# Changes to an antibody Fv against sporulation initiation phosphotransferase F

Target, sporulation initiation phosphotransferase F from Planctomycetota (possibly one domain of it): MVLEYPCLLITDDDRDLRETLQEVFQPLGFRTILAANGAEAVEIVRREPVHLALLDLHMPKLSGLEAIRRVKELQSRLPCILMSAALDEDIKEEAKRAQVFSVHAKPISFRDITSVVNDAMWQTYQWS

Starting Fv: VH: QITLKESGPTLVKPTQTLTLTCTVSGFSFTSSYYNWIRQPPGKALEWLGVIFQSSITKYNAAFMSRLTITKDNSKNQVVLTMNNMDPVDTATYYCARESRDPGEPLSFYWGQGTLVTVSS VL: DIQMTQSPSSLSASVGDRVTITCKASQDIENWLAWYQQKPGKAPKLLIYDADSRETGVPDRFSGSGYGTDFTFTISSLQPEDIATYFCQQYYDVPYTFGQGTKLEIK

Predicted structure:
């Protein structure tokens, strides 16, 4: 299967970060969709083919982990990358049970997040 | 032209830690994913884990409590460490390169393998 | 984990015979399946990838088919050099998993 413009869902309540990540990934061949919270992220996955989701853990109402659990009920194979300003062993264990691709402490360099996204896209779709 | 060579001890005593090194040449080391796979004598292949370009690792759950895969980009080496070896871990251990290049089939480029015997 | 169930576990056939080996995946893996040949003391050799595509240098007598959960590997006319064990492997998701193998012998 040839995947020409994969859809990257960027979920974070920080508007500047969402828009900056969009600027990083669009030149790399992604169509990007921005969500300000987990409920928006779940609705986007329900109505559109999303190929990878970046999610912040700490968001109002629906946490990134709760959002991941719900989107994986909709698309069980969807790779999800979790970011957190405060990362501890409990969060890592919950993320593992939710079958995230990886978990990362904020701040994360754009080189590092790009590398992780590329790995997830290759492992899941053989896209590069 | 691509070569992968597994090196390390061929005999390990129970409870000891196994360390195997895969040395890669003939291709860009940093653009590939590296897998460890083993085969007990007369049995099916068992995938142990992979290290990605980002250095993220994924492990087979059956082994993850005692398994570590690392890499050293300066030496073109991938290292498998497996703690608390038992006679049931006797197997031929392979490193394998997983191609990431666009348009190539997903296929492993296998090393020759190294037999590790675990016995007293 | 995705389980790969391969049958038969062993097979005896005559030179020139058509040989068929099957693998069944415990879930839909699309066409992300490979077939390998392994001779004693050697690393596995890739024959078929993406369920039905022959690797470079693999003779035309080797073929594969299938999609989803049911996959078939065929040797159209068995040759003496085809004595080996044959495995399927899924690469749809980690952990990558292998069939238990089919030991092929000549009568």
């Amino acid at each position: 299967m040839v995947l020409e413009y994969p859809c990257l869902l960027i979920t974070d309540d920080d508007r500047d970060l969402r828009e900056t990540l969009q600027e990083v990934f669009q030149p790399l061949g992604f169509r990007t969709i921005l969500a300000a919270n987990g409920a928006e992220a779940v609705e986007i996955v329900r109505r559109e083919p999303v190929h990878l989701a970046l999610l912040d853990l700490h968001m109002p109402k629906l946490s990134g982990l709760e959002a991941i659990r719900r989107v994986k009920e909709l698309q069980s194979r969807l790779p999800c990358i979790l970011m957190s300003a405060a990362l501890d062993e409990d969060i890592k264990e919950e993320a593992k049970r939710a079958q995230v691709f990886s978990v990362h402490a904020k701040p994360i360099s754009f080189r590092d997040i790009t590398s992780v996204v590329n790995d997830a896209m290759w492992q899941t779709y053989q896209w590069s | 032209q691509i070569t992968l060579k597994e090196s390390g001890p061929t005999l390990v005593k129970p409870t000891q830690t196994l360390t195997l090194t895969c040395t890669v040449s003939g291709f860009s080391f940093t653009s590939s994913y590296y897998n460890w796979i083993r085969q007990p004598p007369g049995k099916a292949l068992e995938w142990l884990g992979v290290i990605f370009q980002s250095s993220i690792t994924k492990y087979n759950a059956a082994f993850m409590s005692r398994l570590t895969i690392t890499k050293d980009n300066s030496k073109n080496q991938v290292v498998l460490t497996m703690n608390n070896m038992d006679p049931v871990d006797t197997a031929t251990y392979y490193c394998a390169r997983e191609s990431r290049d666009p348009g190539e089939p997903l296929s492993f480029y296998w090393g020759q393998g190294t037999l590790v015997t675990v016995s007293s | 984990d995705i389980q790969m169930t391969q049958s038969p576990s062993s097979l005896s056939a005559s030179v020139g015979d058509r040989v068929t080996i099957t693998c069944k995946a415990s879930q839909d893996i699309e066409n992300w399946l490979a077939w390998y040949q392994q001779k004693p003391g050697k690393a596995p050799k890739l024959l078929i990838y993406d369920a039905d595509s022959r690797e470079t240098g693999v003779p035309d007598r080797f073929s594969g088919s299938g999609y989803g959960t049911d996959f078939t590997f065929t040797i159209s006319s068995l040759q003496p050099e085809d004595i080996a064990t044959y495995f399927c492997q899924q690469y749809y998701d980690v952990p990558y998993t292998f069939g238990q193998g089919t030991k092929l012998e000549i009568k």

Binder residues are marked HC (heavy chain) or LC (light chain), and numbering is sequential along each chain, not by an antibody scheme. All structures were modelled, and every binding outcome is a prediction drawn from them rather than a measurement.

The site spanned a target helix running through S115, D119 and W122, and a neighbouring stretch around F101 and S102. At the start, HC Y33 and HC S54 hydrogen-bonded to target D119, while HC F52, I56 and K58 gathered around target F101. HC R100 lay against target W122, LC W32 covered target T124 to Q126, and LC Y92 met target R77.

## Round 1: HC S54L/K58F/R100H

HC S54L/K58F/R100H came out far behind the starting design in the prediction. In CDR-H2, HC S54 had hydrogen-bonded to target D119 and HC K58 to the backbone of target F101, while HC R100 in CDR-H3 had rested on target W122. Leucine and phenylalanine side chains cannot make those bonds, which may explain the loss, but the variant could not be placed reliably on the target. The starting Fv remained the working design.

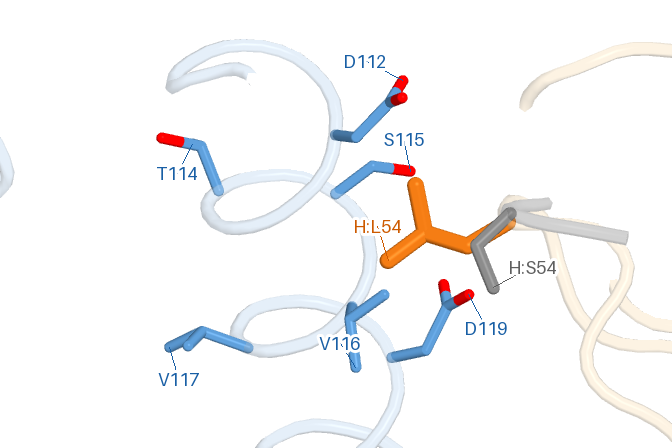
HC S54L, overlaid on the earlier pose, with the old side chain in gray, the new one in orange, and target residues including S115, V116 and D119 in blue. In every panel, a dashed line is a polar contact in that particular model; some don't hold up in repeat predictions, and the text doesn't count them.

## Round 2: HC Q53N/R100Y

HC Q53N/R100Y was predicted to weaken binding greatly and was dropped. HC Q53 in CDR-H2 had only grazed target S115 and D119, and HC R100 had leaned on target W122. The changes shortened an amide and replaced a flexible, charged chain with a ring. Without a dependable model of the complex, the cause stayed unclear.

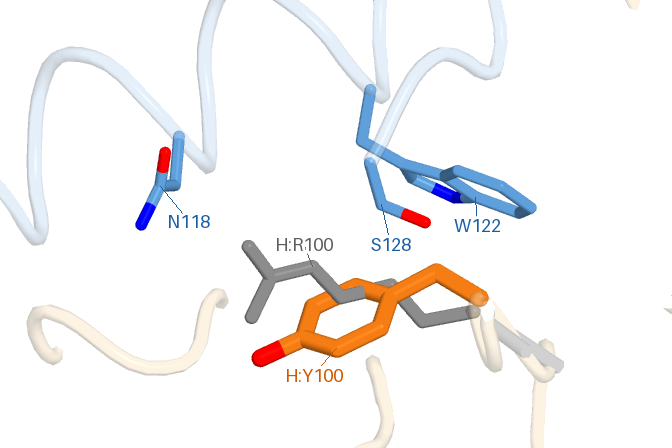
HC R100Y with target N118, W122 and S128.

## Round 3: HC I56V

With HC I56V, the Fv was predicted to bind better, and it became the working design. Valine sat against target F101, S102 and V116, just as isoleucine had. It is similarly branched and hydrophobic but a carbon smaller, so it may have fitted this patch more comfortably.

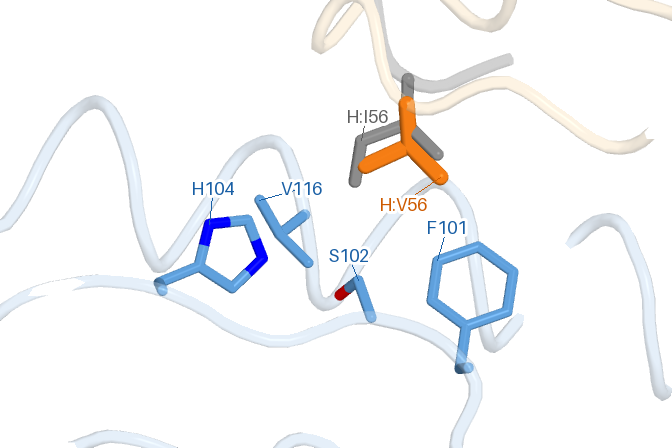
HC I56V among target F101, S102, H104 and V116.

## Round 4: HC Q53S

HC Q53S came out ahead in the prediction and was carried forward. Like glutamine, serine made only marginal contact with target S115 and D119, but HC R100 gained a salt bridge to target D119. The smaller residue may have helped indirectly, by letting the loops settle differently against the helix.

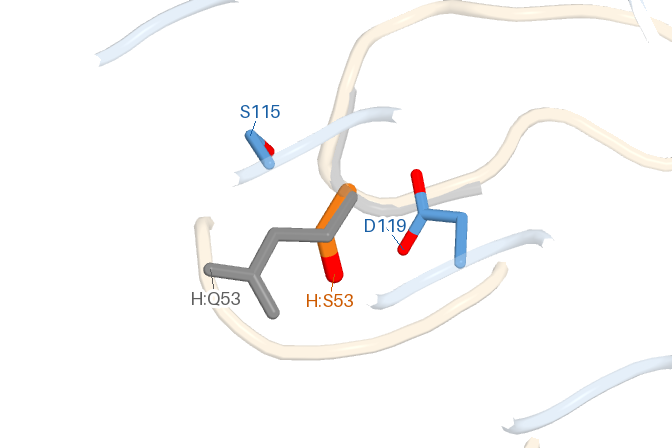
HC Q53S near target S115 and D119.

## Round 5: HC E98M/LC S53K

HC E98M/LC S53K was predicted to strengthen binding, and both changes were kept. HC position 98 in CDR-H3 brushed target W122 before and after, while LC position 53 in CDR-L2 had no lasting target contact. HC S53 gained a backbone hydrogen bond to target D119, and the HC R100 salt bridge disappeared. Methionine may suit the surroundings of a tryptophan better than charged glutamate, but neither change was tested alone.

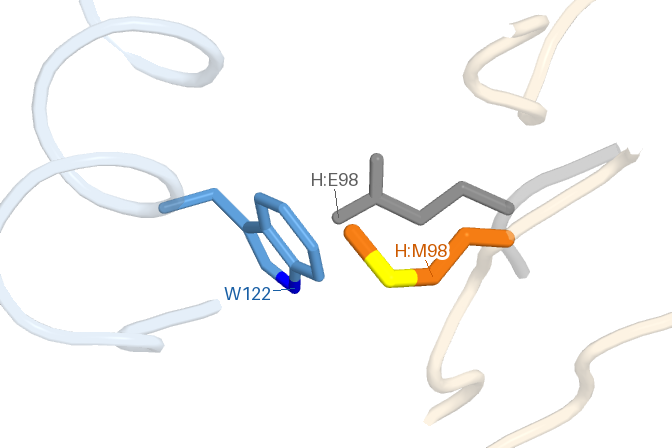
HC E98M beside target W122.

## Round 6: HC R100P

HC R100P left predicted binding about the same, so the working design stood. By now the arginine only skimmed target W122, Q126 and S128. Proline lay against target W122 and made a backbone hydrogen bond to S128. LC W32 gained a hydrogen bond to target Q126 but lost its packing against Y125, so gains and losses may have cancelled.

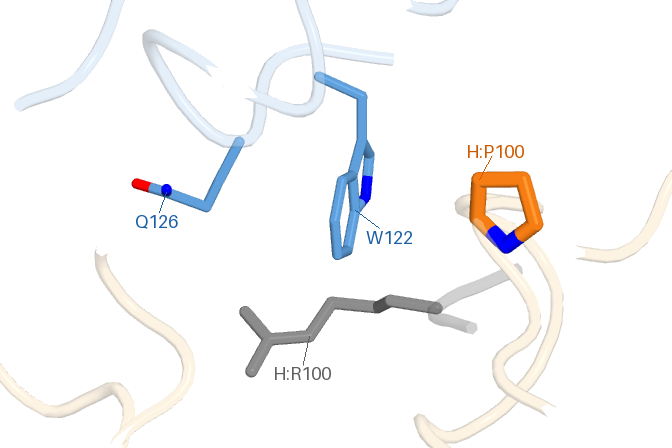
HC R100P with target W122 and Q126.

## Round 7: HC R100P/P102Q/LC W32R

HC R100P/P102Q/LC W32R made the Fv more likely to bind, by the model, and was adopted. HC P100 again met target W122 and S128, while HC Q102, like the proline before it, hardly reached S128. In CDR-L1, LC R32 traded tryptophan's broad cover of target T124 to Q126 for packing and a hydrogen bond at Q126. Since HC R100P alone had been neutral, the gain probably needed at least one of its companions.

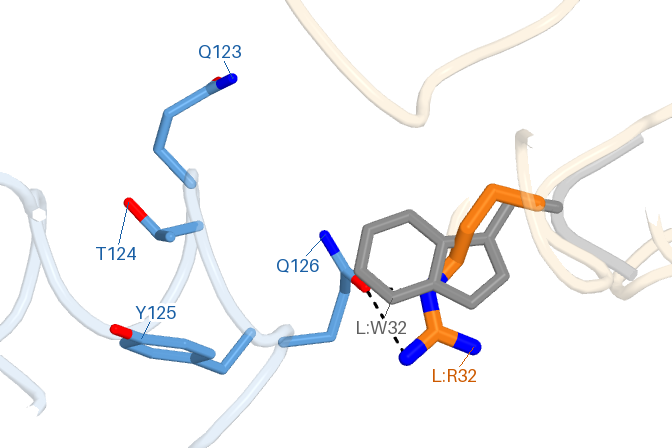
LC W32R alongside target Q123, T124, Y125 and Q126.

## Round 8: HC T30S

HC T30S finished about level with the working design in the prediction and was not retained. Neither side chain at this CDR-H1 position stayed in contact with the target, so removing a methyl group probably mattered little.

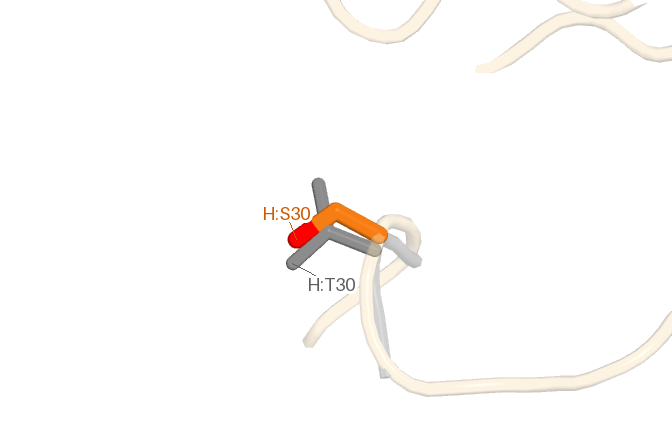
HC T30S, with no target residue close enough to draw.

## Round 9: HC Y33F/V56I

The HC Y33F/V56I variant was predicted to bind far worse and was set aside. In CDR-H1, HC F33 still lay against target D119 and W122 but lacked the hydroxyl that had bonded to D119. HC I56 kept target F101 and S102 but lost V116, and HC S54 lost a backbone hydrogen bond to target S115. Reversing round 3 probably cost something, and the missing hydroxyl plausibly added to it.

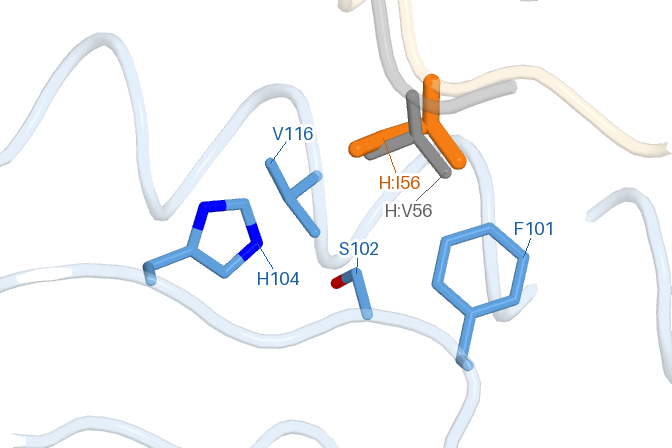
HC V56I among target F101, S102, H104 and V116.

## Round 10: HC K58I

HC K58I was predicted to weaken binding sharply, so lysine stayed. Isoleucine still touched target F101 but could not hydrogen-bond to its backbone. Backbone hydrogen bonds from HC S53 to target D119 and HC S54 to target S115 also went, as did a bond from LC D93 to target Q123. The lysine's amino group therefore seemed to help position the wider interface.

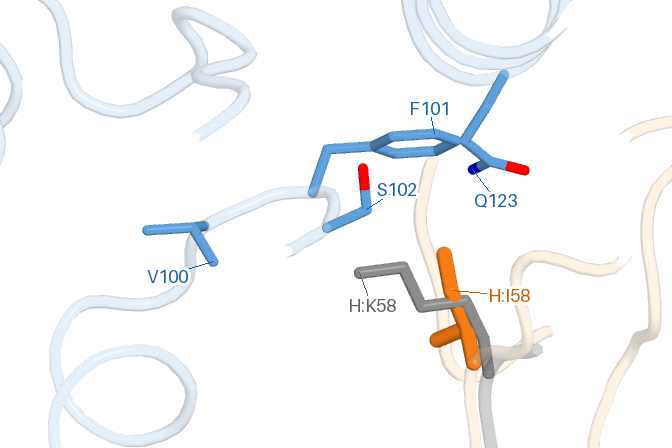
HC K58I with target V100, F101, S102 and Q123.

## Round 11: HC F52A

HC F52A came out far behind in the prediction and was discarded. The CDR-H2 ring had spanned target F101, D119 and Q123, whereas alanine reached only D119. HC Y33 picked up contact with target Q123, but HC S53, HC S54 and LC D93 lost the same bonds as in round 10. The ring probably filled the space between the target's F101 loop and its helix, which a methyl group could not do.

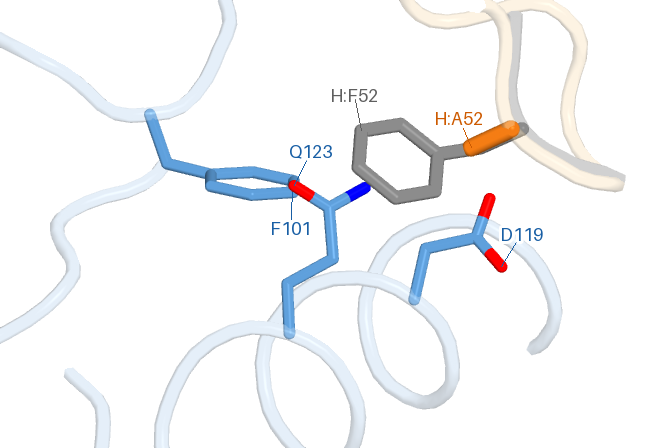
HC F52A facing target F101, D119 and Q123.

## Round 12: HC S53Y/S54K/V56Q

By the model, HC S53Y/S54K/V56Q was much less likely to bind, and the working design was unchanged. Both serines had hydrogen-bonded to target D119, HC S54 had also nestled against target S115 and V116, and HC V56 had met target F101, S102 and V116. No trustworthy placement emerged for the variant. Larger side chains may have crowded this close-fitting part of CDR-H2.

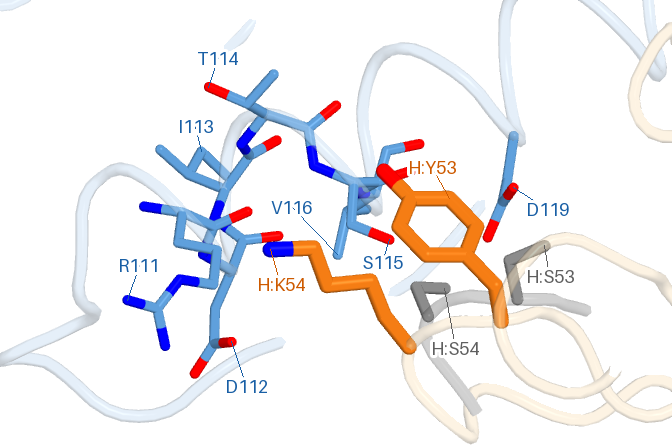
HC S53Y/S54K, overlaid on the earlier pose, near target residues including S115, V116 and D119.

## Round 13: HC F52A/P100T/LC Y96N

HC F52A/P100T/LC Y96N was predicted to bind much worse and was not kept. It removed the HC F52 ring from target F101, D119 and Q123, the HC proline from target W122, and a CDR-L3 tyrosine that lightly touched target W122 and Q123. The new complex was too uncertain to interpret. HC F52A alone had caused a large predicted loss, so little could be concluded about the other changes.

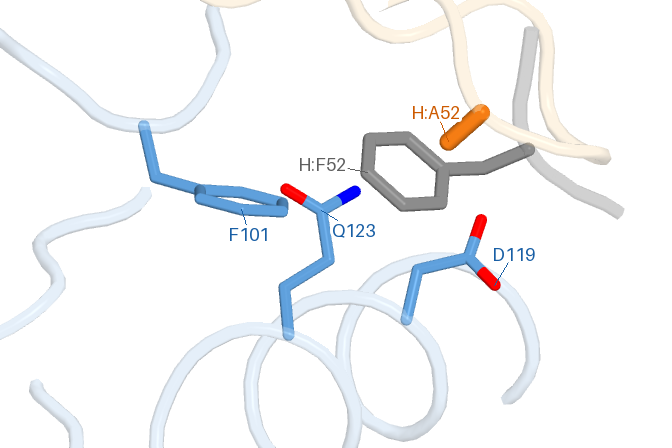
HC F52A with target F101, D119 and Q123.

## Round 14: HC L106P/LC Y91L/V94L

HC L106P/LC Y91L/V94L came out ahead in the prediction and became the working design. HC P106 in CDR-H3 kept leucine's contacts with target W122 and Q126, and LC position 91 stayed at the fringe of target Q126. LC L94 in CDR-L3 pressed against target Q123, which valine had scarcely reached.

LC R32 exchanged its hydrogen bond to target Q126 for one to the T124 backbone and gained contact with Y125, but approached the like-charged target R77. HC S53 and S54 lost backbone bonds to target D119 and S115, respectively. The longer reach of LC L94 may have helped, though its share was not isolated.

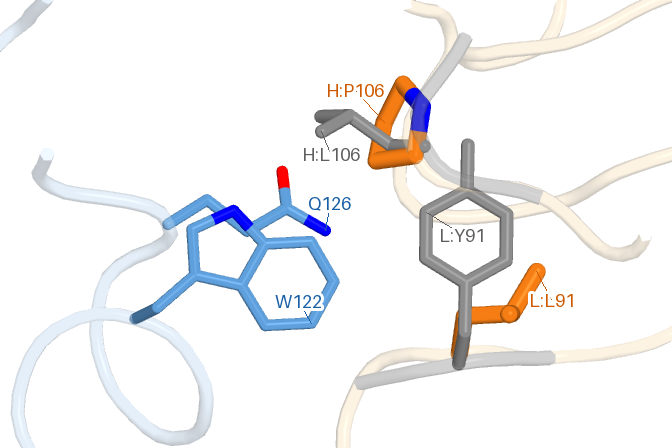
HC L106P/LC Y91L near target W122 and Q126.

## Round 15: HC Y33W/LC R32L

HC Y33W/LC R32L was predicted to weaken binding and was left out. HC W33 preserved tyrosine's contacts, including the hydrogen bond to target D119, and added target Q123. LC L32 kept target Q126 and removed the charge near R77, but lost the T124 bond and Y125 contact.

HC S53 regained its bond to target D119, while HC P100 lost its bond to target S128, HC P106 its packing with target Q126, and LC Y96 a bond to target Q123. The hold on the helix end appeared looser, though either change could have been responsible.

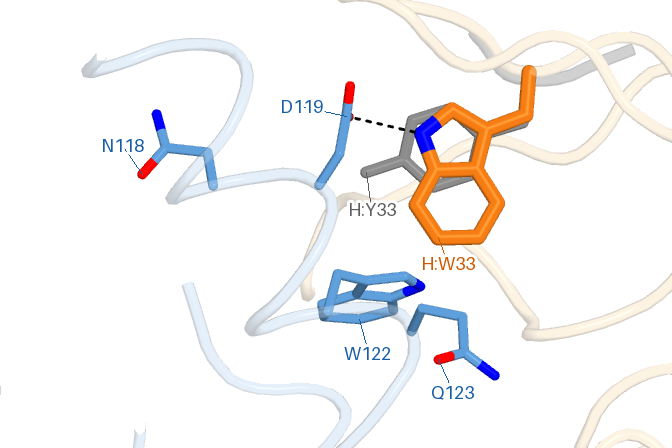
HC Y33W with target N118, D119, W122 and Q123.

## Round 16: HC S99K

HC S99K made no appreciable difference to predicted binding and was not carried forward. Both residues at this CDR-H3 position only grazed target W122. The backbone hydrogen bond to target S128 passed from HC P100 to HC Q102, apparently an even trade.

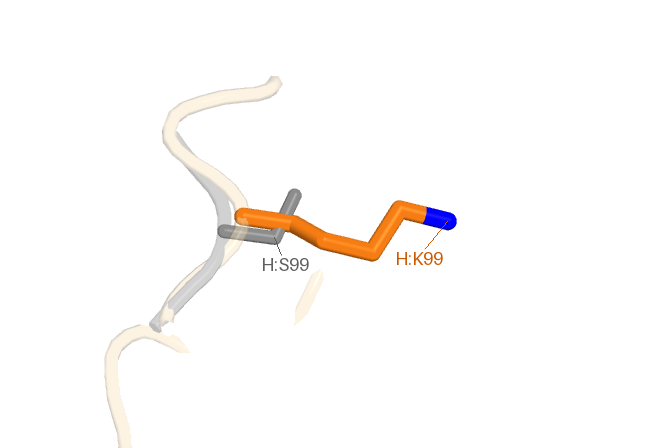
HC S99K, with no target residue near enough to show.

## Round 17: HC Y33V/S53D/LC Y92Q

With HC Y33V/S53D/LC Y92Q, the Fv was far less likely to bind, by the model, and the working design stood. HC V33 kept target W122 but lost D119. HC D53, like serine, sat at the edge of target S115 and D119, where its negative charge may have been unwelcome. LC Q92 held target R77 only by a backbone hydrogen bond, without tyrosine's packing.

HC P106 also lost target W122 and Q126, although HC F52 gained W122 and LC R32 no longer sat close to target R77. Poorer engagement of target D119 was a plausible cause, consistent with round 9.

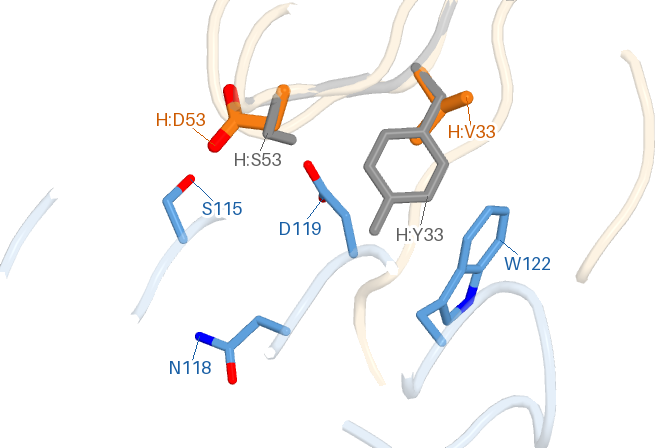
HC Y33V/S53D near target S115, N118, D119 and W122.

## The resulting design

The best design overall was the one from round 14: VH: QITLKESGPTLVKPTQTLTLTCTVSGFSFTSSYYNWIRQPPGKALEWLGVIFSSSVTKYNAAFMSRLTITKDNSKNQVVLTMNNMDPVDTATYYCARMSPDQGEPPSFYWGQGTLVTVSS VL: DIQMTQSPSSLSASVGDRVTITCKASQDIENRLAWYQQKPGKAPKLLIYDADKRETGVPDRFSGSGYGTDFTFTISSLQPEDIATYFCQQLYDLPYTFGQGTKLEIK

It carried HC Q53S/I56V/E98M/R100P/P102Q/L106P and LC W32R/S53K/Y91L/V94L. Its interface was modelled with confidence, and it was predicted to bind far better than the starting Fv.

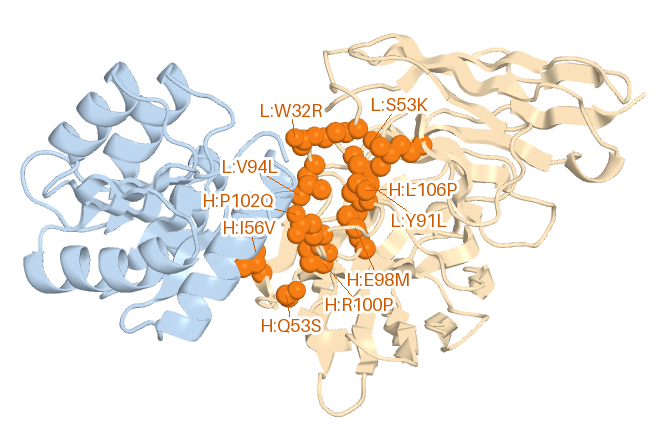
The whole final complex, with the target in pale blue, the binder in pale orange, and side chains that differ from the start as orange spheres.

## What the target wants from a binder

The predictions favored an aromatic ring at HC 52, spanning target F101 and the helix, and a lysine at HC 58, bonding to the target backbone at V100 and F101. Single changes supported both, as well as valine over isoleucine at HC 56 and serine over glutamine at HC 53. Target D119 was best served by hydrogen-bond donors, an aromatic one at HC 33 and a small one at HC 54, although that evidence came from combined changes.

Toward the helix end, the favored combination put nonpolar HC M98, P100 and P106 around target W122, and LC L94 and Y96 at target Q123. LC R32 lay along target T124 to Q126, and the LC Y92 ring against target R77.

The predictions argued against shrinking HC F52 to alanine or replacing HC K58 with a hydrophobic residue. Less directly, they also disfavored bulky side chains at HC 54 and the removal of side-chain donors to target D119.